The target is a polymerase nucleotidyl transferase domain-containing protein from Cyanophyceae, and the sequence used may be one domain of it. Its site comprised a helical face of charged and hydrophobic residues, together with the neighbouring strand and loops.

Target sequence: MTSLLETLTPTIKKQFSEIFQDNLISLIVFGSQARGDATPESDIDILVVLKDKKQKQTKREQIIDFITEISLEFGVLISCIYANNQDFETEKSPLMLNVRREGIPL

Starting minibinder, 92 residues: MSEVHIVARAIASKMRPDQKVRARRLMKSKPTLEELMSFLKEVSPPVPGALEYILEVVEENKGEGEEAVIEALRRVLGAIFQAVLELENENQ

The two are predicted to dock like this:
Amino acid sequence: MTSLLETLTPTIKKQFSEIFQDNLISLIVFGSQARGDATPESDIDILVVLKDKKQKQTKREQIIDFITEISLEFGVLISCIYANNQDFETEKSPLMLNVRREGIPL
Amino acid sequence: MSEVHIVARAIASKMRPDQKVRARRLMKSKPTLEELMSFLKEVSPPVPGALEYILEVVEENKGEGEEAVIEALRRVLGAIFQAVLELENENQ
Repeated sequence: MTSLLETLTPTIKKQFSEIFQDNLISLIVFGSQARGDATPESDIDILVVLKDKKQKQTKREQIIDFITEISLEFGVLISCIYANNQDFETEKSPLMLNVRREGIPL
Repeated sequence: MSEVHIVARAIASKMRPDQKVRARRLMKSKPTLEELMSFLKEVSPPVPGALEYILEVVEENKGEGEEAVIEALRRVLGAIFQAVLELENENQ
């Protein structure tokens, strides 16, 4: 993980916990940040694991506000993908296989 | 469900790869109002009603100054970028 992501981790955890509360199961960094080949220009790829991913729909404005604020202040883009916990544990898509193999829980 | 997410998903579904790269770059920069409008006017017309929605966002915010318009349009851009990511994940 880059030092910028390490700096942002408390803010990311706090904000997603405030948005999703008890629905939030985990936040898992994947992609270049998880593999260790990220550059300062690399996105922060996060899988957001929820009890019920439909809550994302009712929280979209809060999520967009946060992502936009971070992009304005730090020049970095947080790219979020959402999954139900059961889907994360069982889905065989290339994305989910990579997250289970190399993902770093926050 | 708010109208911005429906419009954003429709726009994202019709964007070319080069336009998706430009959206990412705009999200990481501090775009001017002109840069935001130029991009949104390019990607909206393939979707019926999307440009009208963008112009309504401008009109709803212009009384609070240019910075409020820019902030509102950046939120539309953020919604579009999120929809791009969602569609890429659903491409199964």

All structures and effects on binding described here came from computational prediction, not from experiments.

At the start, binder helix 2 formed salt bridges to target Asp43 and lay against target Leu77. Binder His5, in helix 1, rested on target Arg60 and Ile64, while binder helix 5 spanned the helical face and the strand. Each variant was made from, and compared with, the current lead, initially the starting design.

Scored p.Ser2Lys. Predicted verdict: neutral. Binder Ser2, in the N-terminal loop, had only grazed target Glu61. The lysine found no stable partner despite its complementary charge, and it was not kept.

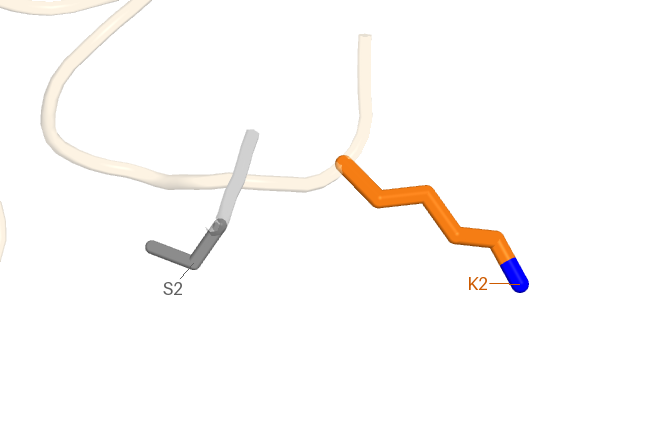
The p.Ser2Lys site, old binder overlaid on the new pose, with the old side chain gray and the new orange; target residues, blue in other close-ups, are too distant to appear. These views use one predicted model apiece and draw its polar contacts as dashes; the text counts only contacts that most of the models share.

Our model suggested that p.His5Glu + p.Gln82Arg + p.Asn89Glu hindered recognition of the target. Binder His5 had packed against target Arg60 and Ile64. In binder helix 5, Gln82 had skimmed target Ile67, Ile78, Cys80 and Tyr82, and Asn89 had met target Ile81. Charges may suit these largely nonpolar surroundings poorly, but the variant could not be placed reliably.

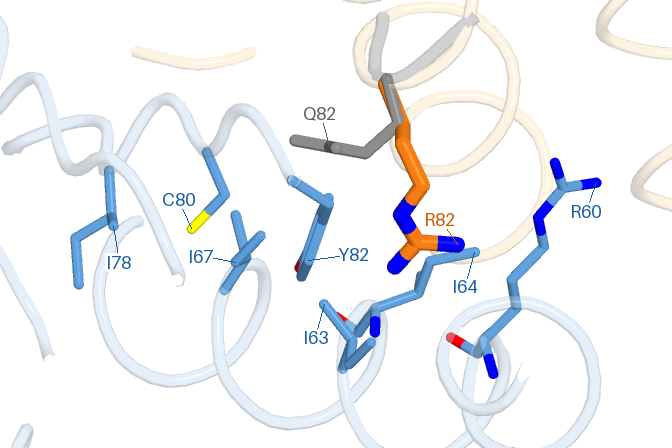
Binder p.Gln82Arg overlaid on the earlier pose, near target Ile64, Ile67 and Cys80.

Predicted binding verdict, p.His5Asp + p.Gln82Lys in the binder: worsened. Again an acid at binder position 5 accompanied a base at 82, and again the pose was uncertain. The cost of burying charge was a plausible cause, though neither mutation was isolated.

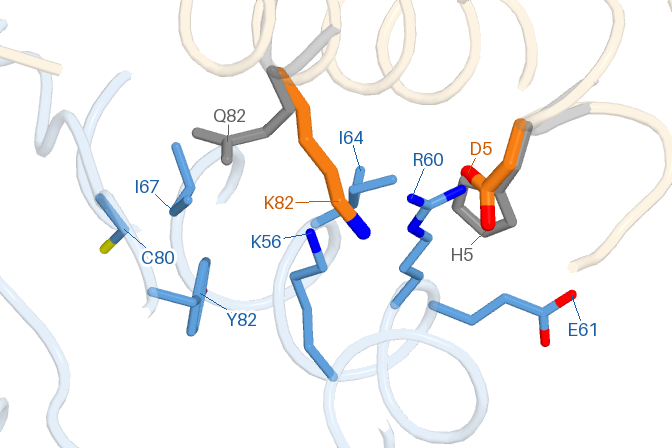
Binder p.His5Asp + p.Gln82Lys overlaid on the earlier pose, near target Arg60, Glu61 and Ile64.

Scored p.Met1Ala + p.Ser2Asn + p.Arg75Tyr. Computed verdict: neutral. The binder's first two residues had made only glancing contacts, whereas its Arg75, in helix 5, had paired with target Asp65. Tyrosine cannot keep that salt bridge, which hinted that it was dispensable, although the new pose was unreliable.

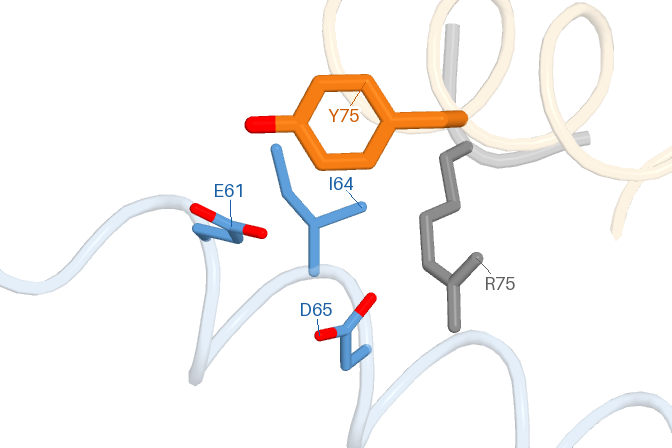
Binder p.Arg75Tyr with target Glu61, Ile64 and Asp65.

Our model suggested that p.Pro17Glu + p.Phe81Tyr left recognition of the target about the same. Binder Pro17, in helix 2, had no lasting contact, and binder Phe81, in helix 5, had leaned on target Leu77. Tyrosine preserves the aromatic ring, but the pose was too doubtful to show whether that packing survived.

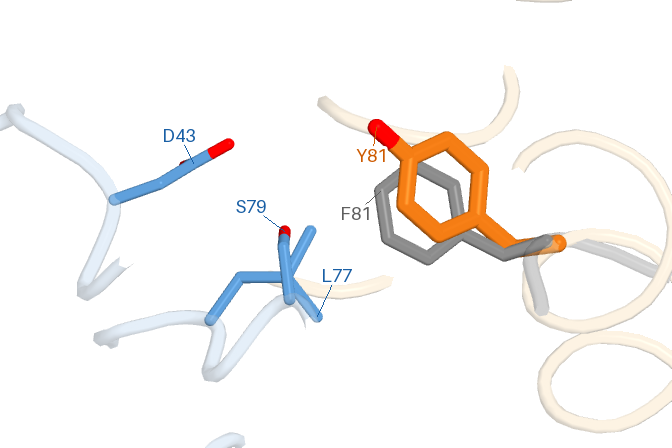
Binder p.Phe81Tyr with target Asp43, Leu77 and Ser79.

Predicted binding verdict, p.Arg75Lys + p.Asn89Phe in the binder: worsened. Lysine retained the charge that had paired with target Asp65, while phenylalanine added bulk where asparagine had touched target Ile81. Crowding was possible, but no dependable pose emerged to confirm it.

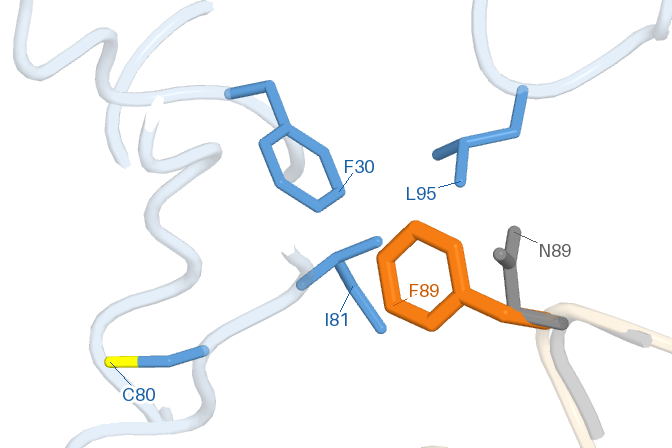
Binder p.Asn89Phe overlaid on the earlier pose, near target Phe30, Ile81 and Leu95.

Scored p.Gln82Tyr + p.Gln92Arg. Predicted verdict: gain. Both glutamines had made marginal contacts. Binder Tyr82 now packed against target Arg60, Ile63 and Ile64, and binder Arg92, at the C-terminus, reached target Leu95. The added packing apparently outweighed a lost salt bridge between binder Glu86 and target Lys56. Both mutations were carried into the current lead, their separate contributions unknown.

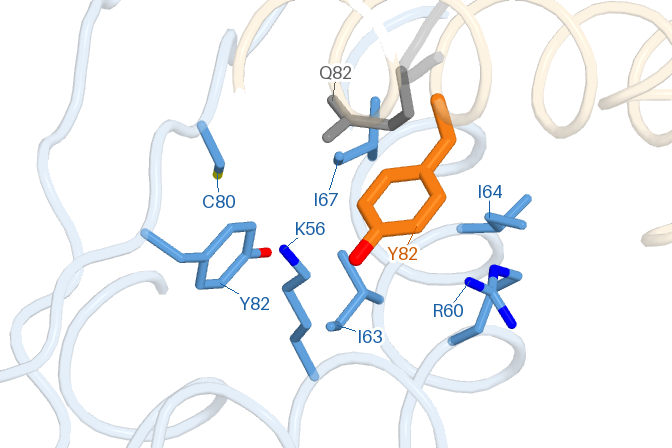
Binder p.Gln82Tyr with target Arg60, Ile63 and Ile64.

According to our model, p.Lys28Leu + p.Leu85Asp had little effect on recognition. In binder helix 2, Lys28 had bonded to target Asp43 and the backbone of target Glu41; leucine instead lay against target Gly75, Val76 and, as before, Leu77. In binder helix 5, Asp85 replaced packing on target Ser79 with a hydrogen bond. These exchanges may have balanced out, and neither was kept.

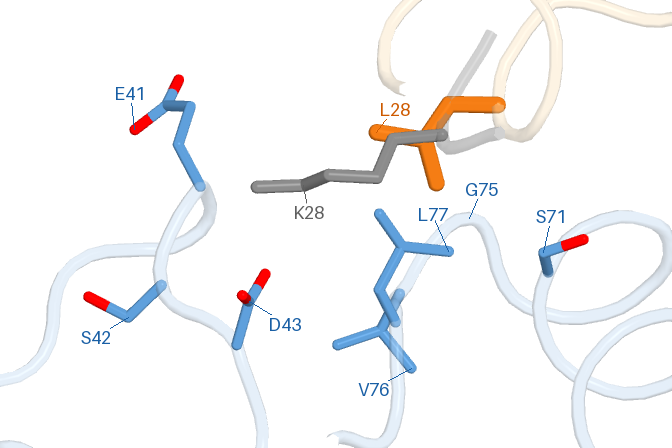
Binder p.Lys28Leu with target Glu41, Asp43, Val76 and Leu77.

Modelled binding verdict, p.Arg74Asn + p.Asn89Val in the binder: steady. In binder helix 5, Asn74 still met target Leu72 as the arginine had, while Val89 retained only a light touch on target Ile81. Binder Tyr82 gained a hydrogen bond to the backbone of target Lys56, but the current lead stood.

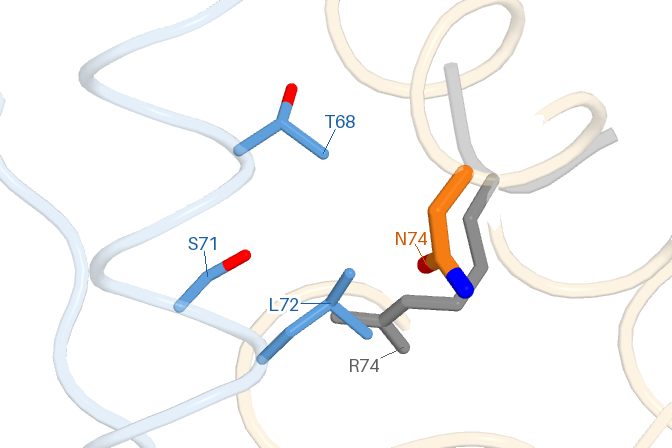
Binder p.Arg74Asn with target Thr68, Ser71 and Leu72.

Scored p.Arg9Leu. Predicted verdict: a large gain, making this the current lead. Binder Arg9, in helix 1, had lacked a stable contact, and leucine merely brushed target Arg60, so relief of repulsion between the arginines was a likelier cause than direct packing.

The pose also shifted. Binder Ser2 and His5 engaged target Glu61, while binder Met27 lost its backbone hydrogen bond with target Ser71. Binder Tyr82 left target Arg60 to lie against target Ile64, Ile67 and Thr68, hydrogen bonding to target Ser71 and the backbone of target Ile78.

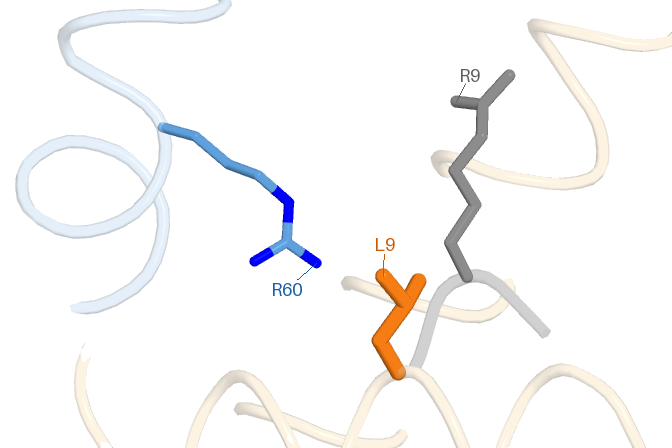
Binder p.Arg9Leu with target Arg60.

Our model suggested that p.Val43Ile + p.Arg75Leu + p.Tyr82Arg severely hindered recognition. Binder Val43, in helix 3, had no steady contact, and binder Arg75 by then only grazed target Thr68 and Leu72. Losing the tyrosine's packing and hydrogen bonds was therefore the likeliest cause, though the variant had no trustworthy pose.

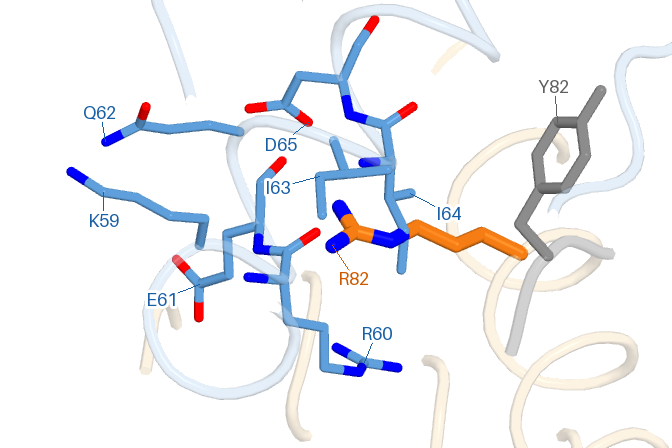
Binder p.Tyr82Arg overlaid on the earlier pose, near target Arg60, Ile63 and Ile64.

Predicted binding verdict, p.His5Tyr + p.Ala79Tyr + p.Tyr82Phe in the binder: greatly worsened. Binder Tyr5 rested on target Arg60, without the histidine's hydrogen bond to target Asp65. In helix 5, binder Tyr79 pressed on target Glu61 and Ile64, where alanine had made little contact. Binder Phe82, lacking the hydroxyl, sat against target Arg60, Ile63 and Ile64 in a shifted pose. Lost hydrogen bonds and added bulk may both have contributed.

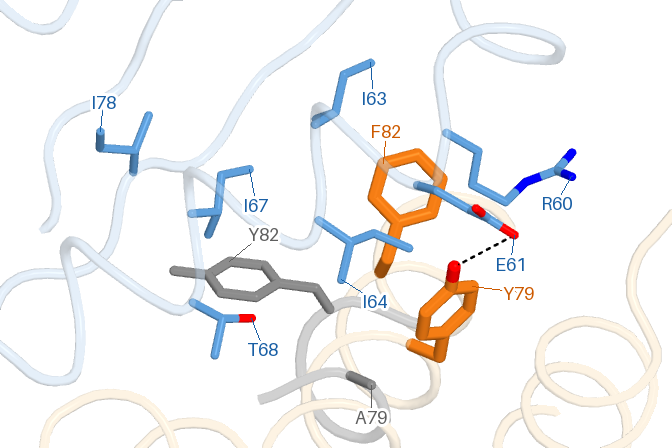
Binder p.Ala79Tyr + p.Tyr82Phe with target Arg60, Glu61, Ile63 and Ile64.

Scored p.Leu9Phe + p.Arg75Lys + p.Glu90Val. Computed verdict: a large loss. Binder positions 9 and 75 made faint contacts before and after, and position 90, in helix 5, lost its light touch on target Lys56 and Gln57. These changes explained little directly, but the binder's Met1 and Ser2 also let go of target Glu61.

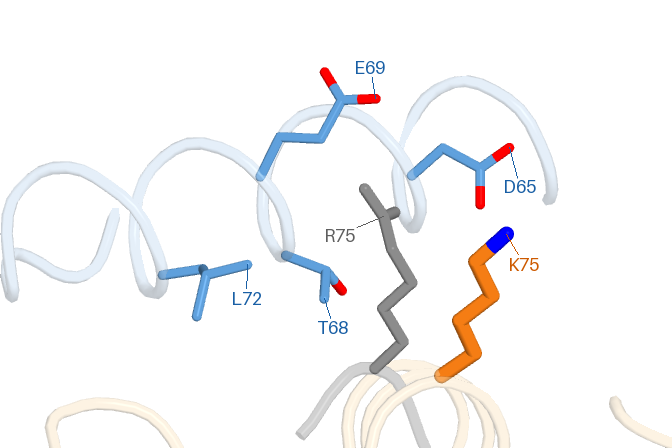
Binder p.Arg75Lys with target Asp65, Thr68 and Leu72.

Our model suggested that p.Glu86Leu + p.Arg92Gln strongly hindered recognition. In the current lead, binder Glu86, in helix 5, formed salt bridges with target Lys56 and Arg60; leucine offered only packing on that lysine. Binder position 92 was scarcely engaged either way, which pointed to the lost charge pairing. The binder's N-terminus again released target Glu61.

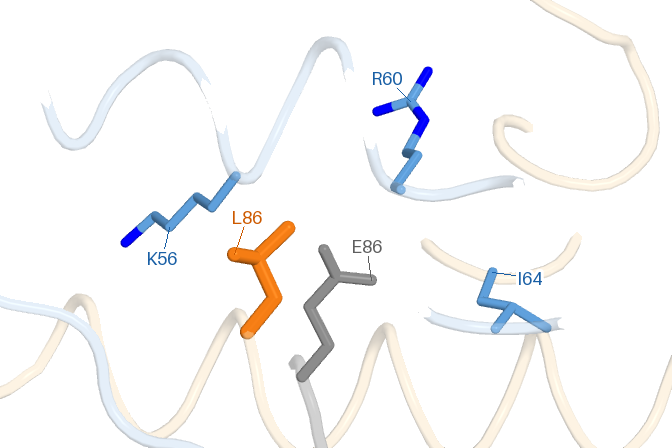
Binder p.Glu86Leu with target Lys56, Arg60 and Ile64.

Predicted binding verdict, p.Met1Tyr + p.Leu9Gln + p.Glu86Asn in the binder: much worsened. Binder Tyr1 lost the methionine's packing on target Glu61, binder Gln9 found no partner, and the uncharged binder Asn86 only skimmed target Lys56. The pose shifted, perhaps because separate anchors had weakened together.

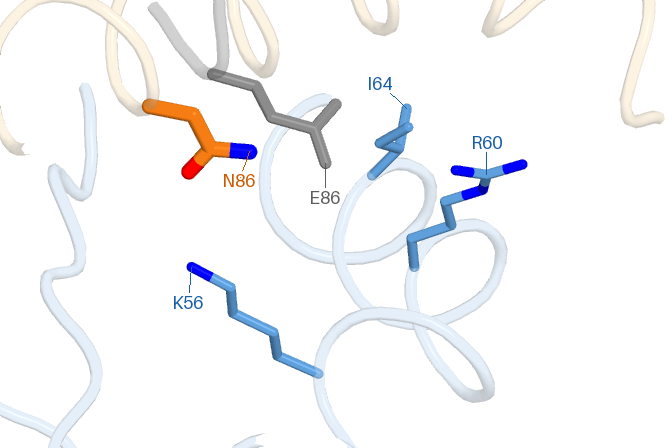
Binder p.Glu86Asn with target Lys56, Arg60 and Ile64.

Scored p.Glu86Leu alone. Predicted verdict: a large loss. The binder could no longer be placed with confidence. This isolated the mutation and suggested that, in this background, the salt bridges to target Lys56 and Arg60 helped hold the pose.

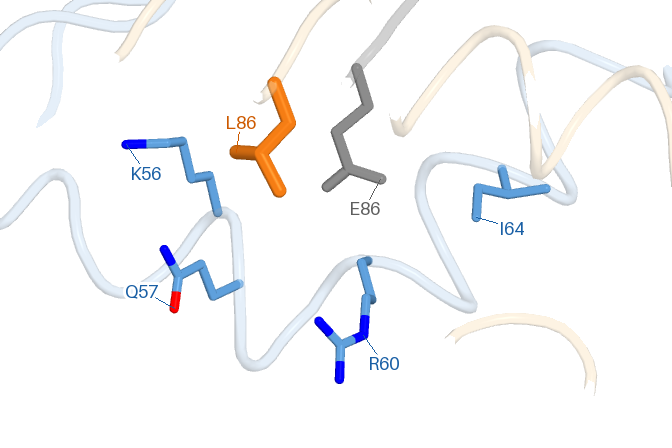
Binder p.Glu86Leu with target Lys56, Gln57, Arg60 and Ile64.

Our model suggested that p.Val4Met + p.Phe81Tyr + p.Glu86Leu enhanced recognition of the target, and all three entered the current lead. In place of the glutamate's salt bridges, binder Leu86 nestled among target Lys56, Arg60, Ile63, Ile64 and Tyr82, where the long stems of the basic side chains could help enclose it. Binder Leu9 settled on target Arg60, and binder Gly78 gained a backbone hydrogen bond with target Thr68, although binder Tyr82 left target Ile64.

Since p.Glu86Leu alone had been strongly disfavored, one or both companions presumably enabled this fit. Their contacts did not show how: binder Met4, in helix 1, just reached target Asp65 where valine had no steady contact, and binder Tyr81 met target Leu77 as phenylalanine had.

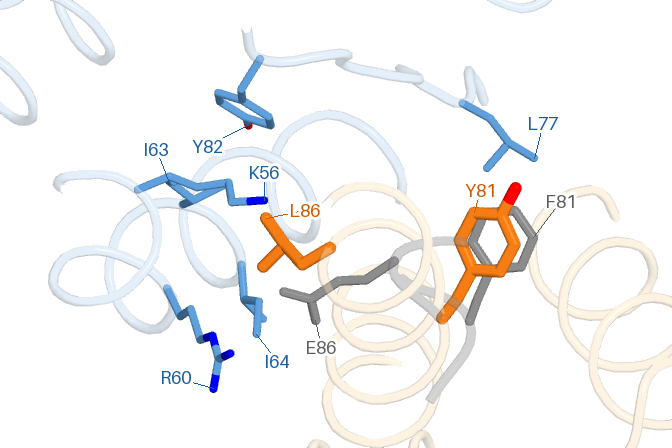
Binder p.Phe81Tyr + p.Glu86Leu with target Lys56, Arg60, Ile63, Ile64, Leu77 and Tyr82.

Modelled binding verdict, p.Ser2Asn + p.Leu87Tyr + p.Glu90Leu in the binder: sharply worsened. Binder Ser2 had made a backbone hydrogen bond with target Glu61, and binder Leu87, in helix 5, had brushed target Arg60. Binder Glu90 had packed against target Lys56 and Gln57 and paired with target Arg60. Removing that salt bridge may have been costly, but an uncertain pose left the cause unresolved.

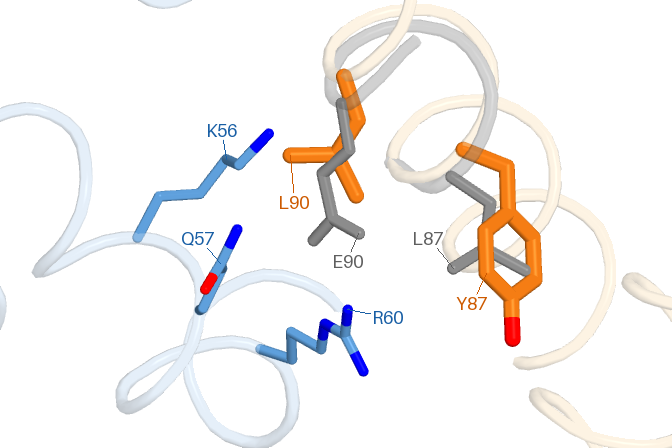
Binder p.Leu87Tyr + p.Glu90Leu overlaid on the earlier pose, near target Lys56, Gln57 and Arg60.

The best design overall carried p.Val4Met + p.Arg9Leu + p.Phe81Tyr + p.Gln82Tyr + p.Glu86Leu + p.Gln92Arg. It was predicted to bind far better than the start, with a confidently modelled interface.

Final sequence: MSEMHIVALAIASKMRPDQKVRARRLMKSKPTLEELMSFLKEVSPPVPGALEYILEVVEENKGEGEEAVIEALRRVLGAIYYAVLLLENENR

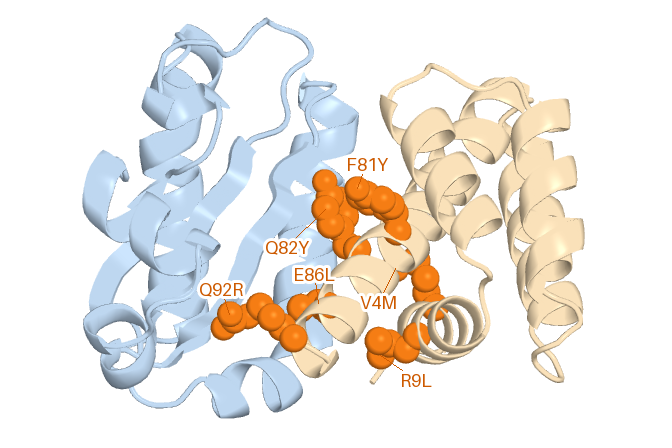
The final complex, target pale blue and binder pale orange, with side chains that differ from the start as orange spheres.

The predictions favored an interface centred on binder helix 5. Tyrosine at position 82 combined packing on target Ile67 and Thr68 with hydrogen bonds to target Ser71 and the Ile78 backbone, while an aromatic ring at 81 covered target Leu77. Near target Lys56 and Arg60, they favored a binder acid: Glu86, or Glu90 alongside a well-packed Leu86. That leucine was favored only in the company of binder Met4 and Tyr81.

In binder helix 1, the preferred residues were leucine at 9, beside target Arg60, and histidine at 5, bonding to target Glu61 and Asp65. The binder's basic Arg24 and Lys28 paired with target Asp43, though leucine at 28 was tolerated in one combination. The predictions argued against arginine at binder position 9 and against replacing Glu86 with leucine alone. On the weaker evidence of combined mutations, they also disfavored acids or tyrosine at 5, phenylalanine or glutamine at 9, bases or phenylalanine at 82, and hydrophobic replacements for Glu90.